# A helical minibinder against a RinA family phage transcriptional regulator

The surface covered in this study was a long, mostly helical face of a RinA family phage transcriptional regulator from Bacillota, where exposed aliphatic and aromatic side chains lay among charged ones. A minibinder of 76 residues stretched across it, making contacts from three helices and a loop. All structures and effects on binding described here are estimates from computer modelling, and none was measured.

Target sequence (possibly one domain of the protein): MKDVIAIIEYCREIPQAIKLNKRVISNLEDMYYLPKGANQLDGMPKAKNHISKLTEDIALNVPDGVSETIRNLNIKNERLDTLYKEILKEIQSLEYREHKVIYDFYLMNYRWEKIARGFYSVRQCKNIRNEALKKLQKKFEDNIYISNYFK

Starting binder: QEAAKELRKMRLQKFLKVLKQKLQELEEMMEEMEEEAEEGDGDDDHSERRAAYASMFAKEDLKDVKEAIKRIEEQL

Computed backbone of the complex, before any changes:
């Protein structure tokens, strides 16, 4: 399994990765699938029963690969969102001060001086971080979704 | 006919443009992570971890996007 710190730092970048993928999806959907003036249709729903995805792509003159790209990005975003929530769940299961130090240092990317202003010296914050990382190593190994993602 | 071929080419070029934008944004994300790692305090654990992490995250996404771009360029 990947190093605990690498997993937490991977988690920090997940929101931006999801946002980028959503922007690509939205651009492709706007470009090829959202009819301009959608209310100009005669009120017939775009029924799933009458148009398969392949047939819809042909009728809309959509290039090969667009629907596959959208589908794959949606799947990737679902996997990333689940991973993000599982990692945060394990971090939140720590004691409050451990959770706050891990979150502030790795996810918010704060410097130690800022973190320590609240409760602890920098040395104490680093000790809390080290103990939290030991606990998270076991928690991540025991979480089947996290451990399977990073095999 | 020729008009239909030109329309298909234009639609493929629009798709290609979207994928190249994604590639550029992924490359910018990677560069920003590397700059943050290089500017980190030497007494801070951040710089070593960020460089290793940035490489791992970006490589798989970059590979996928580059392969998609190549497939479209072969159709043009």

Every substitution was made in the binder. Each variant was built from, and compared with, the best design up to that point, called the working design.

1. Lys22Ile + Met29His + Asp44Val was predicted to bind worse than the starting design, and no reliable pose emerged. In the first helix, Lys22 had lain against target Leu20 and Val24 and hydrogen-bonded to Asn21, while Met29 had rested on target Gln16. Asp44, in the second helix, had only grazed the target. The loss could not be traced to any one substitution.

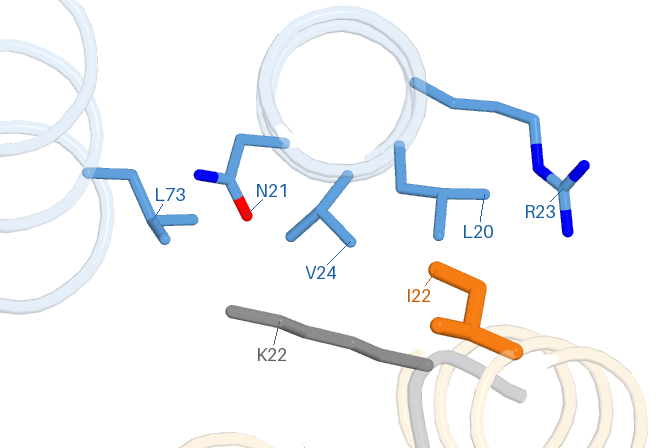
Lys22Ile near target Leu20, Asn21, Val24 and Leu73, with the old side chain gray, the new one orange and target residues blue. Only one of the repeated predictions is pictured each time, with dashes for its possible hydrogen bonds; the text follows the consensus of the predictions, so the two can differ.

2. With Lys22Phe, the modelled interaction became much stronger. The ring gave up the hydrogen bond to target Asn21 but kept Leu20 and Val24 and also reached Leu73. It probably filled this hydrophobic patch better, without bringing a charge into it. Farther along the helix, binder Glu36 gained a salt bridge to target Arg12. This variant became the working design.

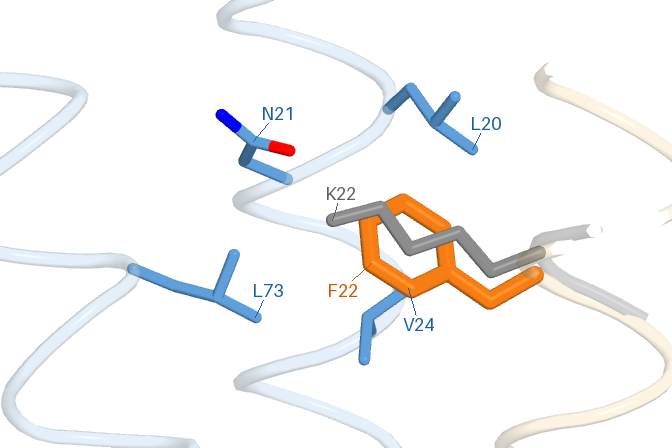
Lys22Phe with target Leu20, Asn21, Val24 and Leu73.

3. Ala52Ser left computed binding essentially unchanged. Neither side chain at this third-helix position made lasting contact with the target, so the added hydroxyl had no evident partner there. Ala52 was retained.

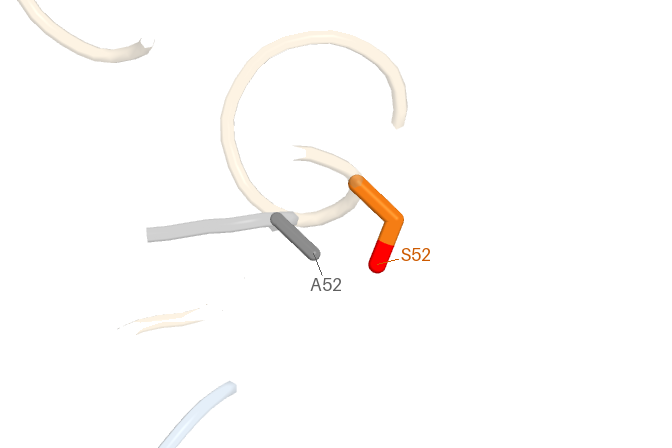
Ala52Ser, with no target residue close enough to be drawn.

4. For Asp45Ile + Arg49His, the predicted effect was neutral. Position 45 had no stable contact before or after. In the loop, Arg49 had only brushed target Ile5 and Tyr106, whereas histidine packed against and hydrogen-bonded to target Asp3. The new bond brought no net gain, and the pair was set aside.

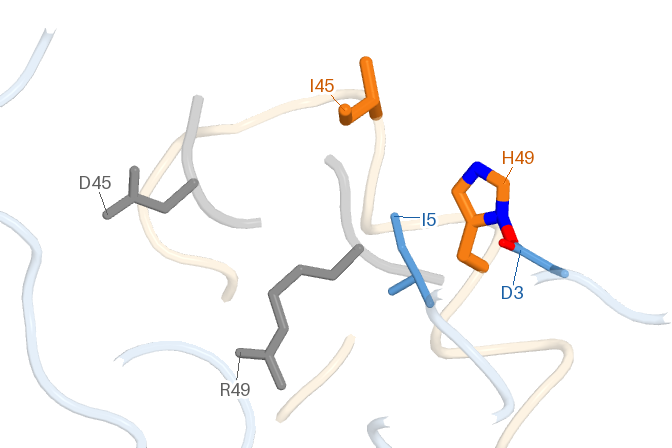
Asp45Ile + Arg49His with target Asp3 and Ile5.

5. Phe57Tyr was neither favored nor disfavored by the calculation. Both rings, on the third helix, packed against target Tyr10, but the tyrosine touched Phe150 in place of Ala17. One contact seemed to have been traded for another of similar worth, and the working design stayed as it was.

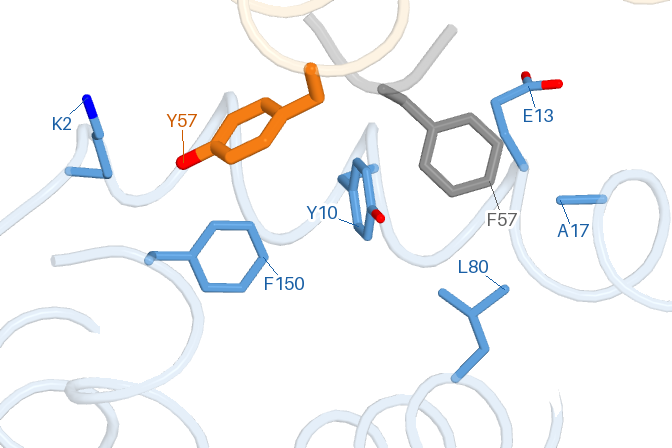
Phe57Tyr among target Tyr10, Glu13, Ala17 and Phe150.

6. Glu32Asp made no appreciable difference to predicted binding. Glu32, in the first helix, had just reached target Gln16, and the shorter acid made no persistent contact. So marginal a touch apparently mattered little. The substitution was not kept.

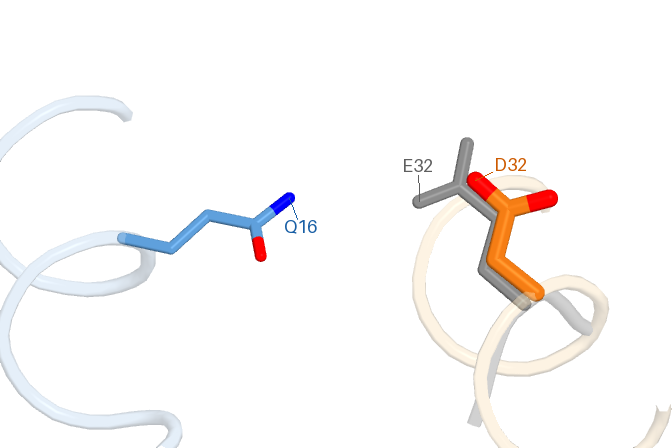
Glu32Asp beside target Gln16.

7. Glu25Tyr + Glu36Gly sent computed binding sharply down, leaving no dependable pose. Glu25 had packed on target Leu20 and paired with Arg23, and Glu36 had paired with target Arg12. Removing both salt bridges from the first helix was a plausible cause, although glycine may also have loosened the helix.

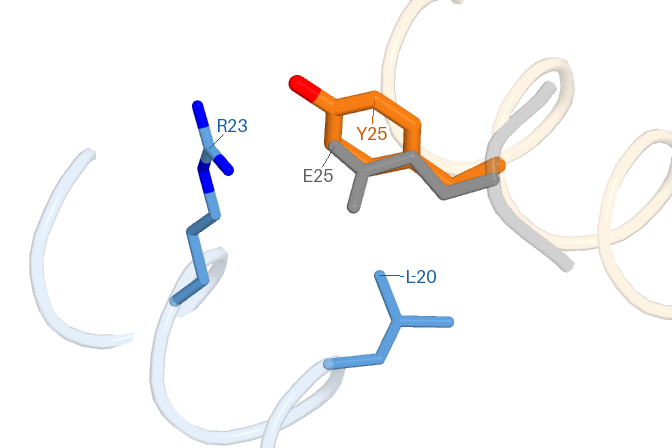
Glu25Tyr with target Leu20 and Arg23.

8. Phe15Asn + Tyr53Phe was strongly disfavored by the calculation. Phe15, in the first helix, had packed against target Leu28, Gly65 and Val66. Asparagine hydrogen-bonded to target Tyr32 and still touched Val66, but lost the other packing. In the third helix, Phe53 added target Tyr10 and Phe150 to the existing contact with Ala6. The small polar residue at 15 was therefore the likelier culprit, though it was not tested alone.

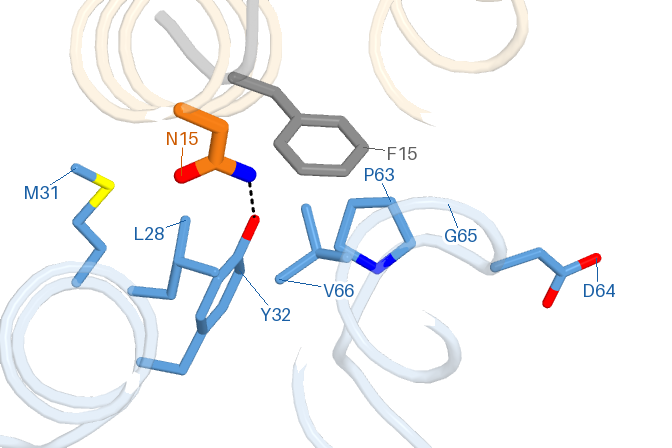
Phe15Asn with target Leu28, Tyr32, Gly65 and Val66.

9. The predicted effect of Arg11Trp + Val18Met + Met29His was strongly negative, and the binder could not be placed with confidence. All three lay in the first helix, where Arg11 had contacted target Tyr32 and Asn61, Val18 had sat on Leu28 and Met31, and Met29 had touched Gln16. Met29His had also been present in variant 1, which made it suspect without isolating it.

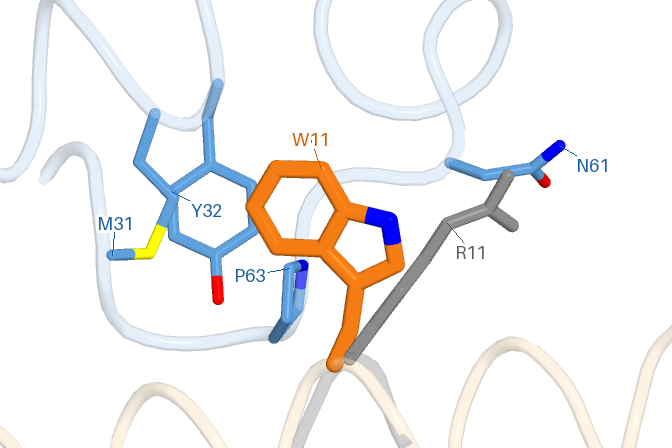
Arg11Trp with target Met31, Tyr32, Asn61 and Pro63.

10. With Arg11Trp + Ala51Pro, the modelled interaction grew weaker. Tryptophan packed on target Met31, Ile58, Val62 and Pro63, but the backbone hydrogen bonds from binder positions 11 and 15 to target Tyr32 disappeared. Neither loop residue at 51 engaged the target. The bulky indole or the proline's constraint on the loop might have been responsible, and the contacts did not settle which.

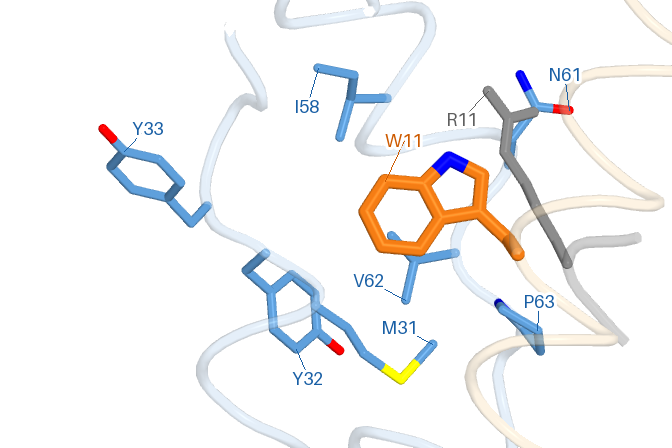
Arg11Trp with target Met31, Ile58, Val62 and Pro63.

11. Val18Ile + Arg50Asn was predicted to bind better. Isoleucine, one carbon larger than valine, kept target Leu28 and Met31 and added Asn27. In the loop, Arg50 had scarcely met target Glu9, whereas asparagine hydrogen-bonded to Asp3, packed on Ala6 and formed a backbone hydrogen bond with Glu9. Both sites appeared to fit more closely, so the credit could not be divided. Both substitutions entered the working design.

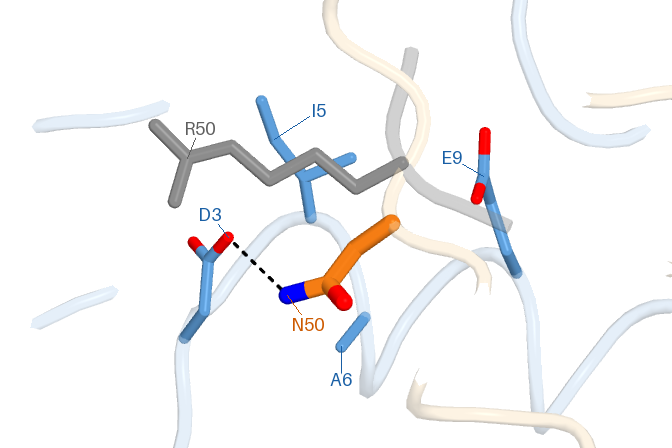
Arg50Asn with target Asp3, Ile5, Ala6 and Glu9.

12. Computed binding fell steeply with Ile18Glu + Glu48Ala, and no credible pose remained. Glu48, in the second helix, had been only a distant neighbor of target Ile5 and Arg129. Ile18 had packed directly on target Asn27, Leu28 and Met31, where a carboxylate would lose water without finding a countercharge. That seemed the more probable source of the loss.

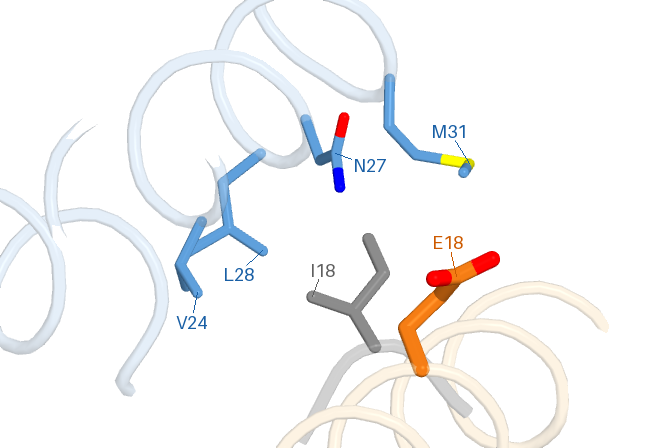
Ile18Glu with target Val24, Asn27, Leu28 and Met31.

13. Arg11Ala + Ile18Phe + Asp41Arg was predicted to bind far worse and gave no trustworthy pose. Alanine removed most of a side chain from a position that had hydrogen-bonded with target Tyr32 and the backbone of Leu60 and Asn61. Phenylalanine may have been too large for the space between target Leu28 and Met31. Asp41 had made no regular contact. The individual effects remained unresolved.

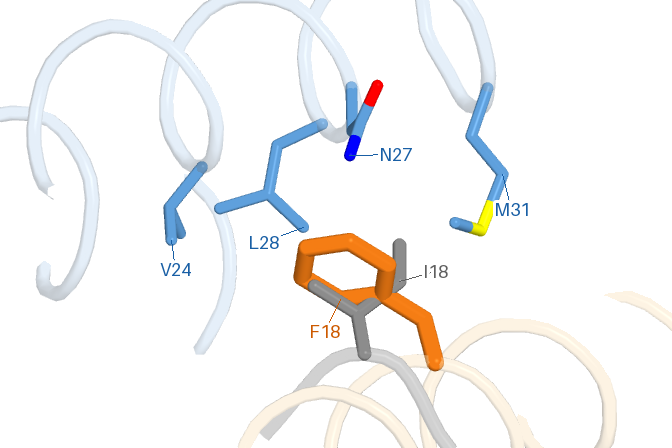
Ile18Phe with target Val24, Asn27, Leu28 and Met31.

14. The calculation heavily disfavored Phe15Glu + Met33Phe + Glu36Ile and found no convincing pose. The variant put a charge where Phe15 had packed on target Leu28, Tyr32, Gly65 and Val66. It also enlarged the residue lying on target Glu13 and removed the acid that had bonded to target Arg12 and Asn109. Any of these first-helix changes could have contributed.

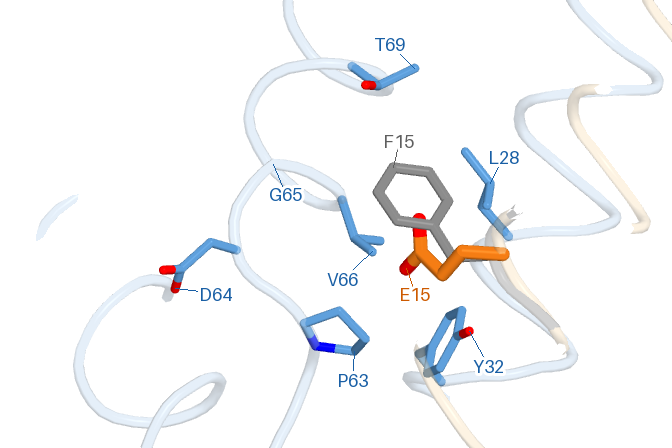
Phe15Glu with target Leu28, Tyr32, Gly65 and Val66.

15. Arg8Leu + Asp43Tyr made the modelled interaction much weaker. Neither original residue had held a steady contact. Leu8, in the first helix, grazed target Ile58, and Tyr43, in a loop, packed on target Trp112, while binder Met56 lost touch with target Lys2. These modest changes did not explain so large a drop.

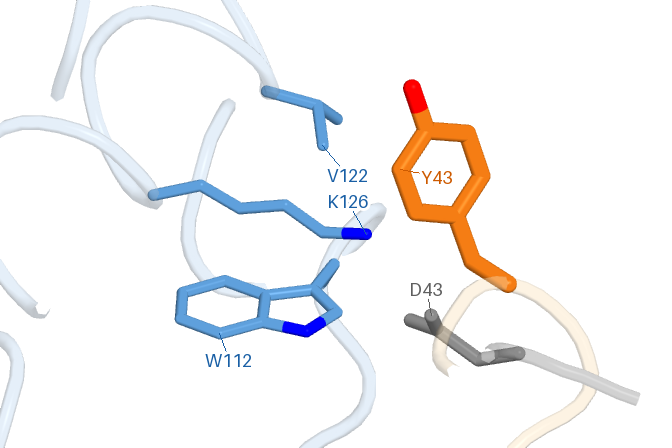
Asp43Tyr with target Trp112, Val122 and Lys126.

16. For Arg11Leu + Ala51Phe + Phe57Tyr, the predicted effect was positive. Leu11 gave up the hydrogen bonds of arginine and packed on target Met31, Asn61 and Val62, while nearby binder Leu7 gained target Asp57 and Asn61. Phe51 reached target Glu9, which alanine had not. Tyr57 packed with target Tyr10, Tyr149 and Phe150 and hydrogen-bonded to the backbone of Tyr149. Since Phe57Tyr alone had been neutral in variant 5, the gain presumably required the other substitutions or the altered background. All three were carried forward.

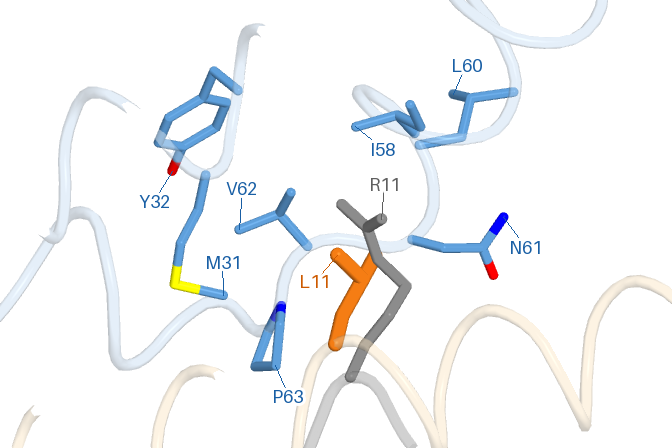
Arg11Leu with target Met31, Tyr32, Asn61 and Val62.

17. Ala4Pro + Phe15Ile + Arg49His lowered computed binding greatly. The binder shifted, and its Leu7 and Leu11 left target Asn61. Ile15 kept target Met31 and Val66 but lost Leu28, Pro63 and Gly65. Arg49 had by now acquired a salt bridge to target Glu9 and hydrogen bonds to Asn109 and the backbone of Phe105, all of which histidine exchanged for contacts with Glu13 and Gln16. This may explain why a swap tolerated in variant 4 could now be costly. Pro4 barely met the target but may have disturbed the first helix.

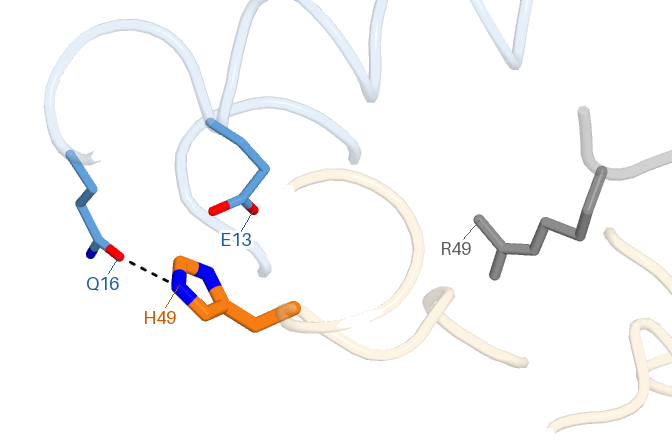
Arg49His with target Glu13 and Gln16.

18. Phe15Ile + Arg49Lys + Phe51Glu was predicted to bind much worse. The pose moved again, and Ile15 once more failed to reach target Leu28, Pro63 and Gly65. Lys49 preserved the positive charge but only skimmed target Lys2 and Asp3, suggesting that the guanidinium group of arginine had mattered. Glu51 lost the contact with target Glu9, possibly through repulsion. No single cause could be separated out.

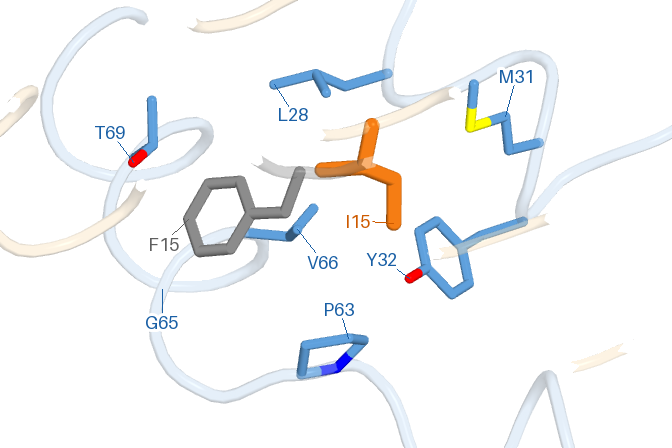
Phe15Ile with target Leu28, Met31, Tyr32 and Val66.

19. With Arg8Leu + Glu36Arg + His46Phe, the modelled interaction weakened markedly. Arg36 formed a salt bridge to target Glu13, but it faced the like charge of Arg12 and lacked the former hydrogen bond to Asn109. Position 8 remained marginal and position 46 stayed clear of the target, yet binder Leu7 and Leu11 lost target Asn61. Arg8Leu had also accompanied the large drop in variant 15, so the charge reversal need not have been the cause.

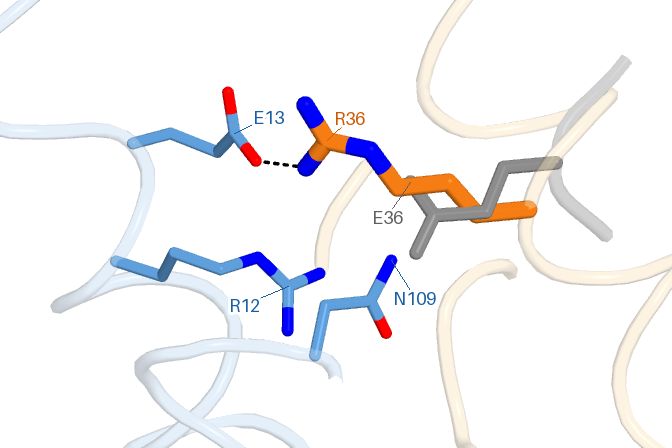
Glu36Arg with target Arg12, Glu13 and Asn109.

The best design overall was variant 16, which carried Arg11Leu + Val18Ile + Lys22Phe + Arg50Asn + Ala51Phe + Phe57Tyr. It was predicted to bind far better than the starting design, with a confidently modelled interface.

Final binder: QEAAKELRKMLLQKFLKILKQFLQELEEMMEEMEEEAEEGDGDDDHSERNFAYASMYAKEDLKDVKEAIKRIEEQL

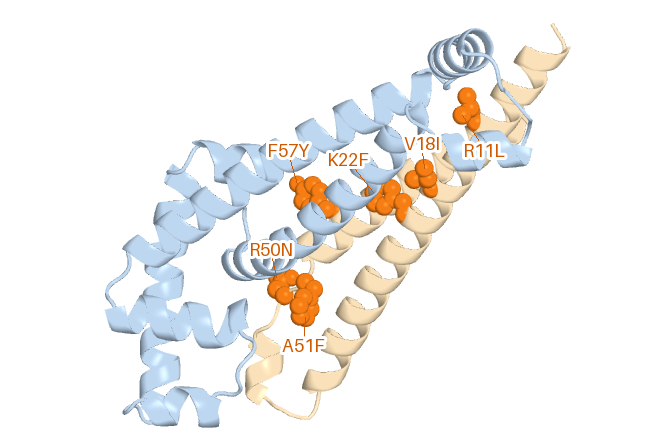
The final complex, with the target pale blue, the binder pale orange and the side chains that differ from the start as orange spheres.

Against this target, the predictions favored a hydrophobic stripe along the binder's first helix. The clearest evidence was for phenylalanine at 22, over target Leu20, Val24 and Leu73, the only substitution to raise computed binding on its own. The stripe continued with isoleucine at 18 and phenylalanine at 15, around target Leu28 and Met31, and with leucines at 11 and 7 near target Asn61.

Beyond the stripe, the favored design placed acids at 25 and 36, opposite target Arg23 and Arg12. Its loop presented Arg49, Asn50 and Phe51 around target Glu9, and its tyrosines at 53 and 57 met the aromatic patch of target Tyr10 and Phe150. Most of these choices were tested only in combination.

The predictions argued, with the same caution, against smaller or polar residues at 15, charged or bulkier ones at 18, removal of the acids at 25 and 36, and replacement of Arg49 once it was engaged. Variants containing Arg8Leu, Arg11Trp or Met29His were consistently disfavored, while conservative changes at 32 and 52, at or beyond the rim of the interface, offered no predicted gain.